# Substitutions in a minibinder against peroxiredoxin Bcp

The target is the bacterial peroxiredoxin Bcp: MALQVGDVAPEFELPASSNRTVKLSDFRGKKKVLLAFYPFAFSPVCSLQLPGLQQSLDKFQALNTEVLGISVDSKHSSTAFAEHLKLDFPLVSDFNKETTAAYGVLREGGFAERALFVIDKEGRIAYAHVNAIGEVPDNAPVFEVLQQLP

The starting minibinder is: SELALSRMLDAQIERPVRFIEHLIAVIRAGEGYSAEELADEIKDYFNFMREFFSGKPKQAQRVEDSIAELKRKNPDILNFN

Predicted complex (target, then binder):
């Protein structure tokens, strides 16, 4: 069952695209986080979703918000995908699936739901929504929440 | 148009297939993760493709044809259902 508003966002320290490592707690007290789960690199809908986040990256930055994509891909796959889409934000690789499961968005088939979480500066979930795997997420509610968070 | 829609649906299957071919090449080159780990990723990717296209009979069949062909060409790596 997916985590809900008010829940503590599970910690992670994971490899990401372009030989990065991302640790969620590094943003505590500093930045809000949009955590965007998606099923797989190069799969349908992901090639619309992630460029959409890239196109709004300046808006997220103006709201002091770090954007992170996350999937069960290997870091090889995440790097190839980020390079293909020319993304300036990291694609986090939850290859052992532990973080995806902890957020309650691991599907029986072994891949992530298409889900958005906003994590506030205190490390609590301020927005949570699970989309159908064929649906491009609507970012408008995300911006509404971000604008109301310090 | 009908042609544009057909090309978009083909790309939705062809791009993942081409990417899976690249993952197999990574396995054969011995770079990064173990062969078992990347084969597990491919297995889960097949499950995703089956689920995503389950309500689209033409695409579902093309997905199964593509999976069968990848397994036929790579039985040493893709030795799962």
């Amino acid at each position: 069952m997916a985590l809900q508003v008010g829940d503590v966002a599970p910690e992670f320290e994971l490899p990401a695209s372009s030989n990065r490592t991302v640790k969620l707690s590094d943003f505590r007290g500093k930045k809000k986080v949009l955590l965007a789960f998606y099923p797989f690199a190069f799969s349908p809908v992901c090639s619309l979703q992630l460029p959409g986040l890239q196109q709004s990256l300046d808006k997220f930055q103006a709201l002091n918000t770090e954007v992170l994509g996350i999937s069960v891909d290997s870091k090889h796959s995440s790097t190839a995908f980020a390079e293909h889409l020319k993304l300036d934000f990291p694609l986090v690789s939850d290859f052992n699936k532990e973080t995806t499961a902890a957020y309650g968005v691991l599907r029986e088939g072994g891949f992530a739901e298409r889900a958005l979480f906003v994590i506030d500066k205190e490390g609590r979930i301020a927005y949570a929504h699970v989309n159908a795997i064929g649906e491009v997420p609507d970012n408008a509610p995300v911006f509404e929440v971000l604008q109301q968070l310090p | 148009s009908e042609l544009a829609l057909s090309r978009m649906l083909d790309a939705q299957i062809e791009r993942p297939v081409r990417f899976i071919e690249h993952l197999i090449a990574v396995i054969r080159a011995g770079e990064g993760y173990s062969a078992e780990e990347l084969a597990d990723e491919i297995k889960d990717y097949f499950n995703f493709m089956r689920e995503f296209f389950s309500g689209k009979p033409k695409q579902a069949q093309r997905v199964e044809d593509s999976i069968a062909e990848l397994k036929r060409k790579n039985p040493d790596i893709l030795n799962f259902n």

Every structure, gain, loss and neutral effect described here is computed, not measured.

Step 1. Q: Binder D44, in helix 2, rests against target F40 and forms a salt bridge with target K97. What does D44V do? A: The predicted effect is negative. Valine touches target F40, G110 and F111 but cannot pair with the lysine, and binder Y45 no longer lies against target S43. In this setting, the added nonpolar contact apparently does not repay those losses.

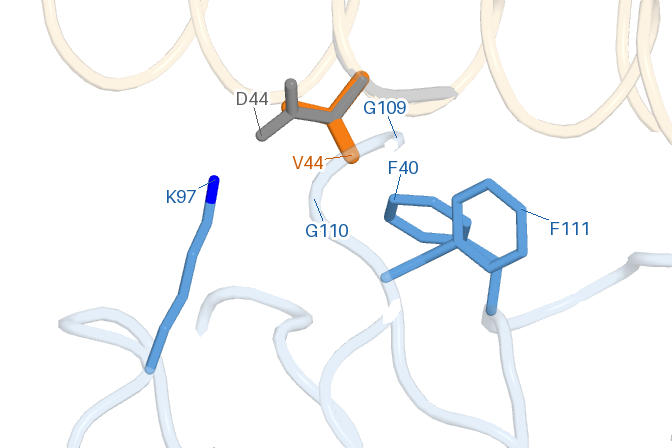
D44V, with the old side chain in gray, the new one in orange, and target F40, K97, G110 and F111 in blue. Each close-up shows one of several predicted models, with close polar atoms joined by dashes; the text follows the consensus of the predictions, so the two can differ.

Step 2. Q: Further along helix 2, binder F52 covers target P44, V45, I133 and G134. How does F52P fare? A: It is strongly disfavored by the calculation, which finds no reliable placement for the binder. Proline removes a large ring from a nonpolar patch and also tends to disrupt helices, so either effect could be responsible.

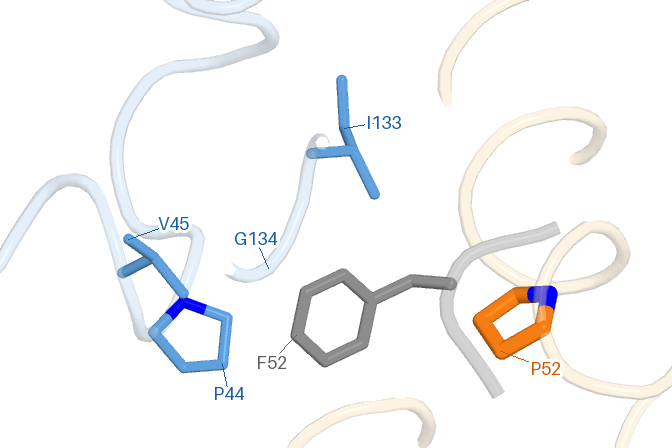
F52P beside target P44, V45, I133 and G134.

Step 3. Q: Binder E41, in helix 2, hydrogen-bonds to target S74 and S77 while lying against target F95 and the like-charged D73. What follows from E41D? A: Predicted affinity is much lower. Aspartate stays near target D73 and F95 but loses the hydrogen bonds. Being one carbon shorter, it probably keeps the repulsion without reaching the serines that compensate for it.

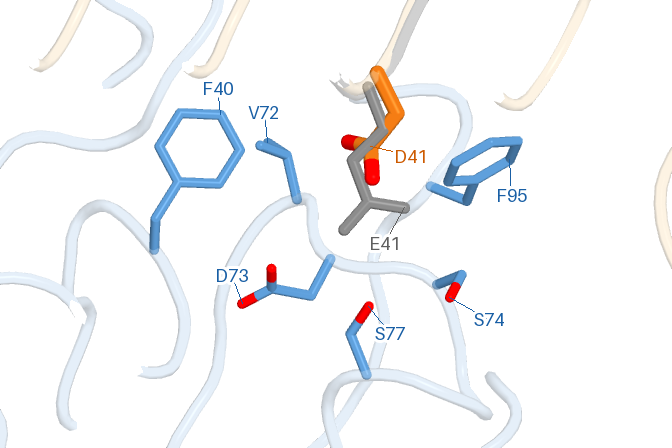
E41D among target D73, S74, S77 and F95.

Step 4. Q: Binder E37 touches target F95, binder E41 bonds to target S74 and S77, and binder E51 pairs with target R107. Binder F48 sits among target P39, F40, S43, P44, F111 and I133. What about E37P+E41Q+F48Y+E51D? A: The modelled interaction gets weaker. Binder P37 and Y48 keep the old contacts, but Q41 trades the serine bonds for one to the backbone of target V72, and binder D51 loses the salt bridge. These polar losses are plausible causes, though neither is isolated.

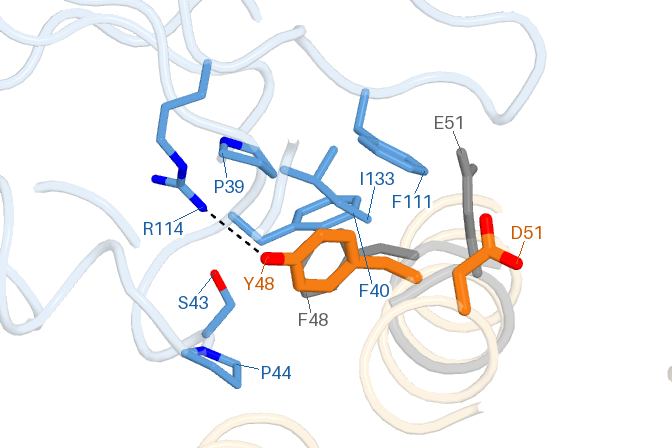
F48Y+E51D with target P39, F40, P44, F111 and I133.

Step 5. Q: Binder P16, in helix 1, only grazes target F42, S43 and P44. How does P16F compare with the parent? A: Predicted affinity is about the same. The new ring finds no lasting contact. Binder R15 and F19 gain contacts with target H84 and A80, respectively, while binder Y45 loses its hydrogen bonds to the target backbone, so the shifts may cancel.

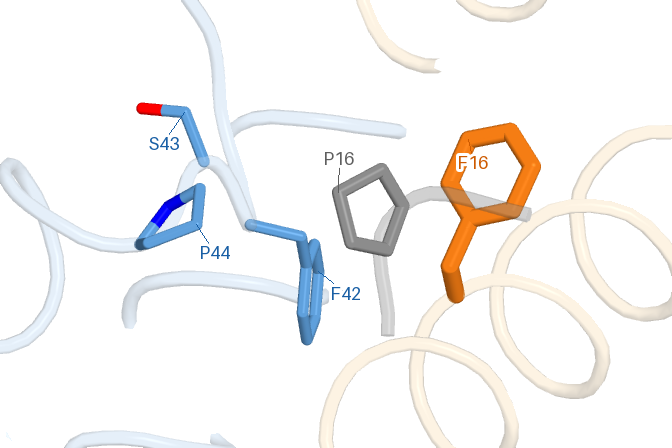
P16F near target F42, S43 and P44.

Step 6. Q: Binder F19 lies on target F42 and S77, and binder E51 pairs with target R107. Binder P16 skims the target's F42 loop, and binder G32 skims target H76. What comes of P16R+F19Y+G32S+E51A? A: It underperforms badly in silico. Binder R16 hydrogen-bonds to the backbone of target F42, and binder Y19 to target S77. However, the salt bridge disappears, binder R15 leaves target F42, and binder Y45 leaves target S43. The losses seem to outweigh the new bonds, but no single substitution can be blamed.

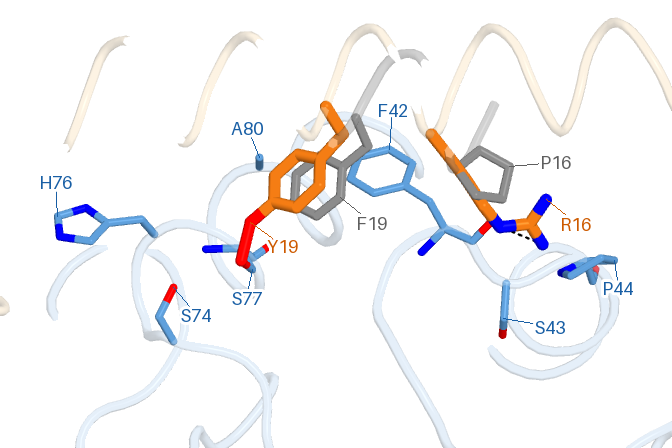
P16R+F19Y with target F42, S43, P44 and S77.

Step 7. Q: Binder R15 and F19 both touch target F42. In the binder's loop, E31 brushes target H76, while binder Y33 lies against target S74, K75, H76 and F95. What does R15Y+F19I+E31G+Y33L do? A: The predicted effect is strongly negative, and the model cannot settle on a bound arrangement. Removing aromatic rings from both helix 1 and the loop may undermine this side of the interface, but there are no dependable contacts to confirm that.

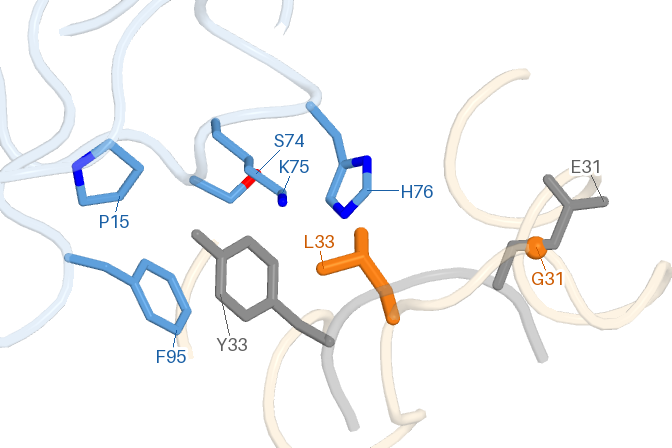
E31G+Y33L beside target S74, K75, H76 and F95.

Step 8. Q: Binder R15 touches target F42, binder G32 is just within reach of target H76, binder E41 bonds to the target serines, and binder F48 sits by target F40 and F111. How does R15G+G32E+E41A+F48Y turn out? A: It is disfavored by the calculation. Binder E32 gains a salt bridge with target K75, and binder Y48 keeps the ring's neighbors, but glycine and alanine make little contact. Losing the serine bonds may again contribute.

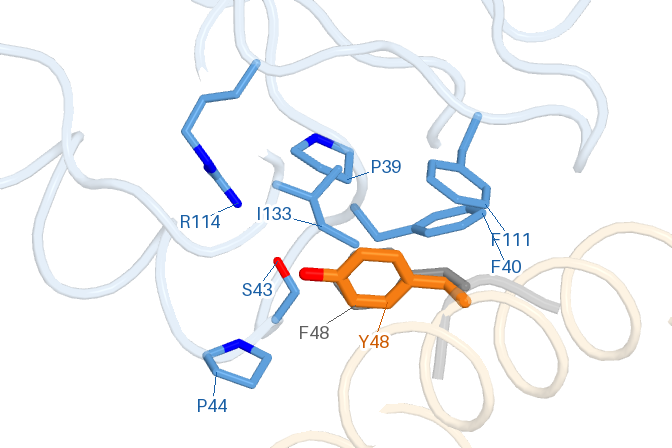
F48Y among target P39, F40, S43, P44, F111 and I133.

Step 9. Q: Binder Y45 lies on target F40 and bonds to the backbone of target A41 and S43. Binder D44 pairs with target K97, while binder R18 and S54 have no stable partners on the target. What is the effect of R18K+D44S+Y45D+S54K? A: Predicted affinity is lower. Binder S44 hydrogen-bonds to target K97 and G110, and neither new lysine engages. Binder D45 loses the backbone bonds and brings a negative charge close to target D73, a likely penalty within this group.

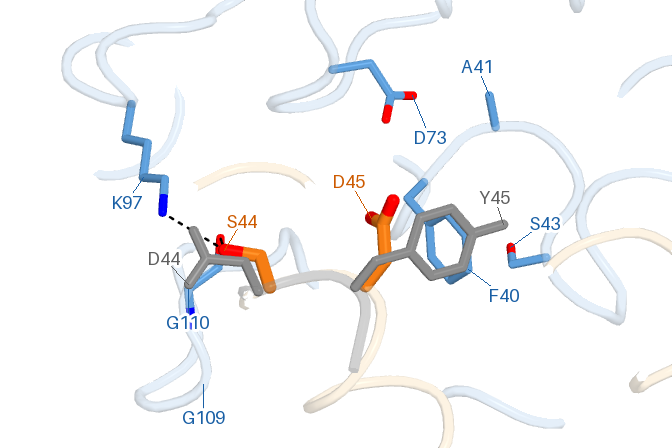
D44S+Y45D with target F40, D73, K97 and G110.

Step 10. Q: The parent still has Y45, touching target F40 and bonding to the backbone of target A41 and S43. What is the effect of Y45R? A: Predicted affinity is much higher, and this design becomes the parent. Arginine keeps the contacts with target F40 and A41 and adds a salt bridge to target D73. Binder F19 also reaches target A80, and binder H22 meets target H76. The positive charge probably suits this acidic spot, and may ease the repulsion between target D73 and binder E41.

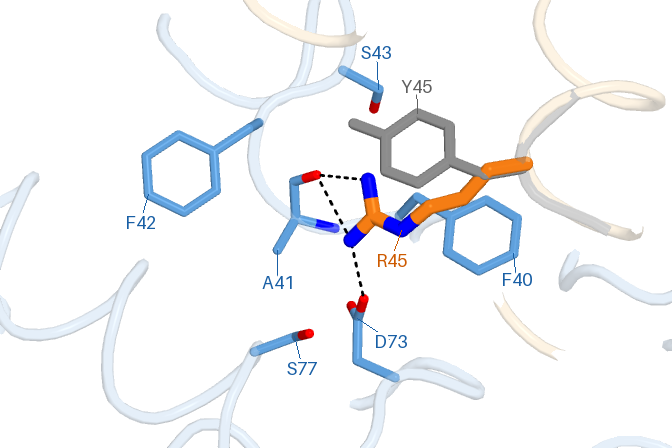
Y45R with target F40, A41, S43 and D73.

Step 11. Q: In the new parent, binder R15 touches target F42 and hydrogen-bonds to target S47. What happens with R15M? A: The predicted effect is neutral, so arginine stays. Methionine lies against target F42 and S43, perhaps making up in surface contact what it gives away in hydrogen bonding.

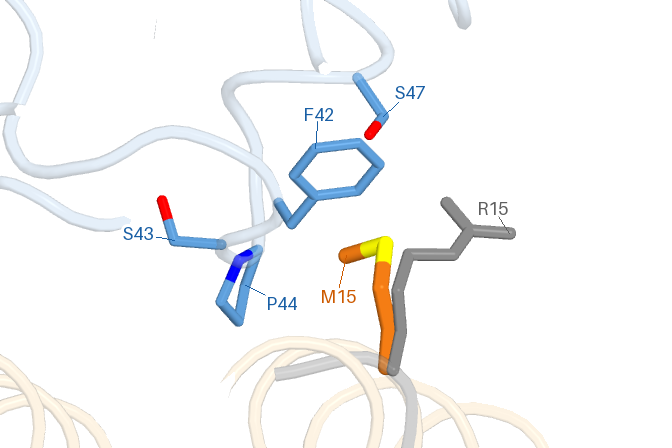
R15M near target F42, S43, P44 and S47.

Step 12. Q: Binder P16 still makes only glancing contact with target F42, S43 and P44. What happens with P16M? A: The modelled interaction gets stronger, and the substitution is carried forward. Methionine settles onto target S43 and P44, although binder R15 slips off target F42. A flexible nonpolar chain seems to fit where the rigid ring of step 5 finds no hold.

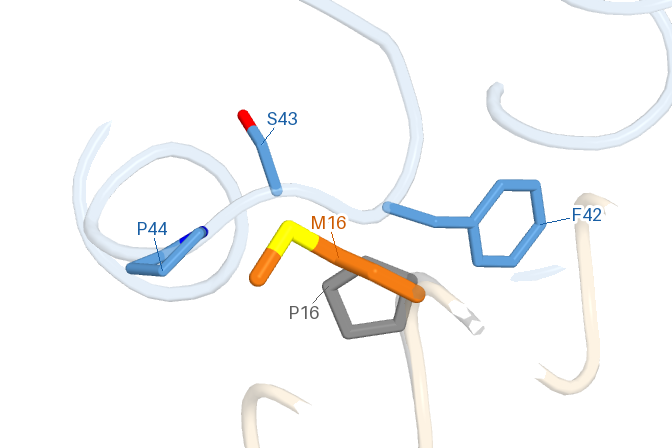
P16M near target F42, S43 and P44.

Step 13. Q: Binder Q12, in helix 1, leans on target P44. How does Q12E fare? A: It performs about as well as the parent in silico and is not kept. Glutamate has nearly the same shape and touches the same proline, which suggests that charge matters little here.

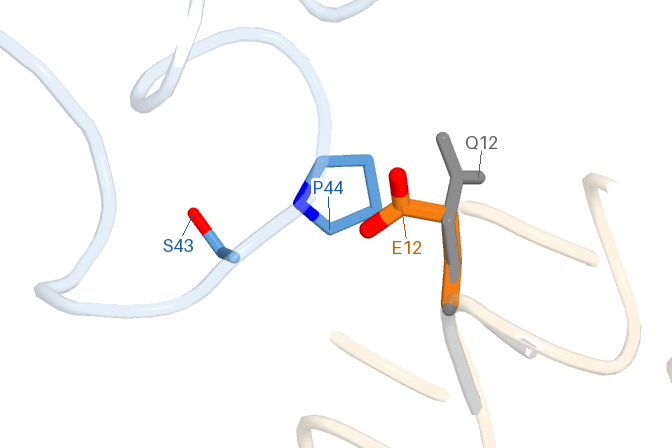
Q12E beside target S43 and P44.

Step 14. Q: Binder F52 now covers target P44, I133 and G134. What does F52Y do? A: The modelled interaction is essentially unchanged, and phenylalanine stays. Tyrosine covers the same patch, though binder R15 loses its bond to target S47. Either aromatic ring appears to serve.

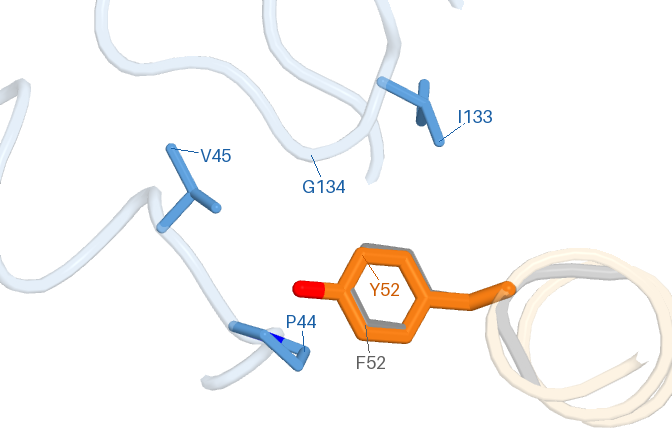
F52Y beside target P44, V45, I133 and G134.

Step 15. Q: Binder F19 touches target F42, S77 and A80, and binder E37 touches target F95. Binder E41 bonds to the target serines, and binder R45 pairs with target D73. What about F19Y+E37R+E41D+R45K? A: The calculation strongly disfavors it. Binder Y19 bonds to target S77, binder R37 bonds to the backbone of target F95, and binder K45 keeps the salt bridge but not the bond to target A41. Binder D41 again misses the serines. Step 3 makes it the leading suspect, although the others may contribute.

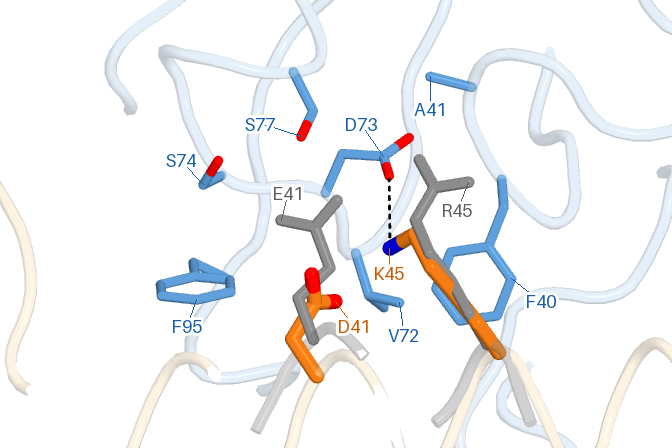
E41D+R45K with target F40, A41, D73, S74, S77 and F95.

Step 16. Q: Binder F19 lies on target F42, S77 and A80, and binder L23 brushes target H76 and S77. Binder E41 holds the target serines, and binder D44 pairs with target K97. What comes of F19H+L23P+E41K+D44E? A: The modelled interaction gets much weaker. Binder E44 keeps the salt bridge, but binder H19 retains only target F42, and binder K41 abandons the serines and approaches the like-charged target K97. Those changes, along with a proline inside helix 1, could all play a part.

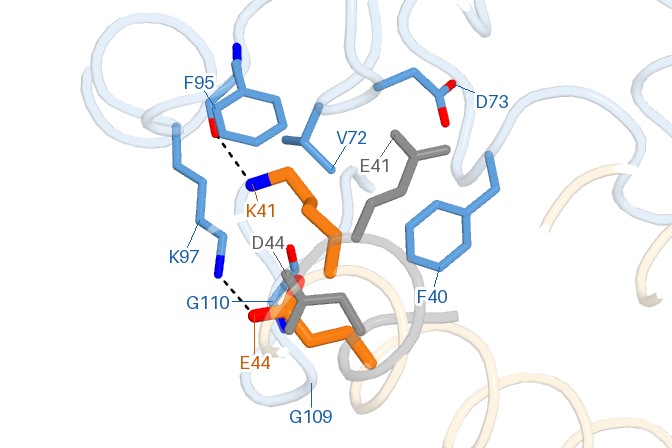
E41K+D44E with target V72, F95, K97 and G110.

Step 17. Q: Binder Q12 leans on target P44, and binder D44 contacts target F40 and K97. Binder L38 and F53 only graze target S74 and P44, respectively. How does Q12E+L38D+D44V+F53Y turn out? A: It outperforms the parent in silico, and all four substitutions are kept. Binder E12 and Y53 contact the target much as before, and binder D38 makes no lasting contact. Valine touches target F40, G110 and F111 as in step 1, but now binder D40 takes over the salt bridge with target K97. Binder M16 also gains target F40. The replacement bridge may explain why valine is tolerated here, but the parent has changed too, and no one substitution earns the credit.

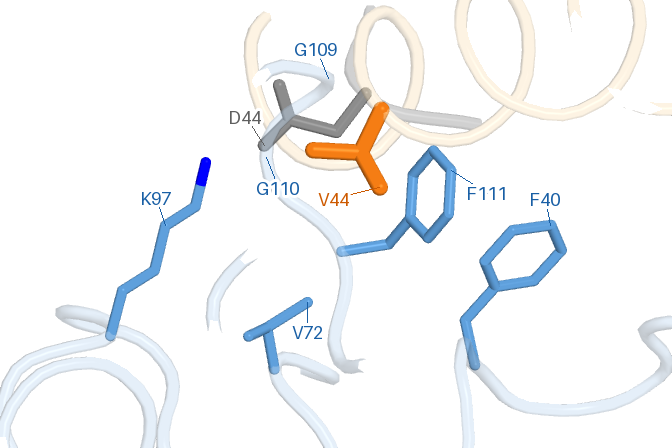
D44V with target F40, K97, G110 and F111.

The best design comes from step 17 and carries Q12E+P16M+L38D+D44V+Y45R+F53Y. Its interface is confidently modelled, and its predicted affinity is much higher than that of the starting design.

Its sequence is: SELALSRMLDAEIERMVRFIEHLIAVIRAGEGYSAEEDADEIKVRFNFMREFYSGKPKQAQRVEDSIAELKRKNPDILNFN

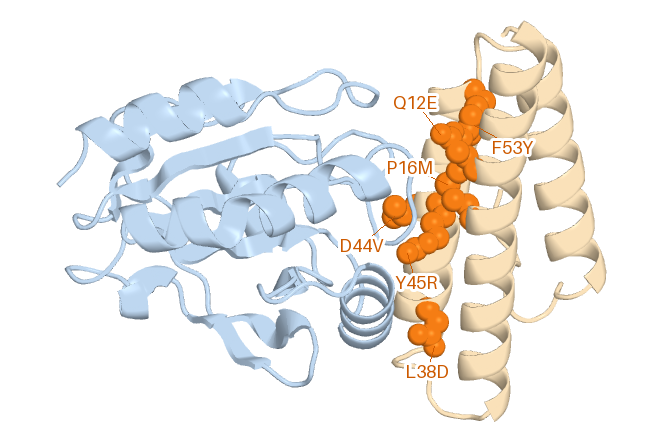
The whole final complex, with the target in pale blue, the binder in pale orange, and side chains that differ from the start as orange spheres.

What does this target want from a binder? Above all, the predictions favor a matched pair on helix 2. Arginine at binder position 45 pairs with target D73 and bonds to the backbone of target A41, while glutamate at binder position 41 is long enough to reach target S74 and S77. They also favor nonpolar cover around the target loop from P39 to P44, supplied by a flexible methionine at binder position 16 and aromatic rings at 19, 48 and 52. The favored designs keep binder Y33 near target S74, along with acidic partners for target K97 and R107. Valine at binder position 44 appears in a favored design only when binder D40 supplies the partner for that lysine.

The calculations argue against shortening binder E41, and every combination that replaces it is disfavored as well. They also argue against proline at binder position 52 and, on the less certain evidence of grouped substitutions, against an acid at 45 or removing the rings at 19 and 33 together. New hydrogen bonds or salt bridges elsewhere do not rescue predicted affinity in the designs that give up these central contacts.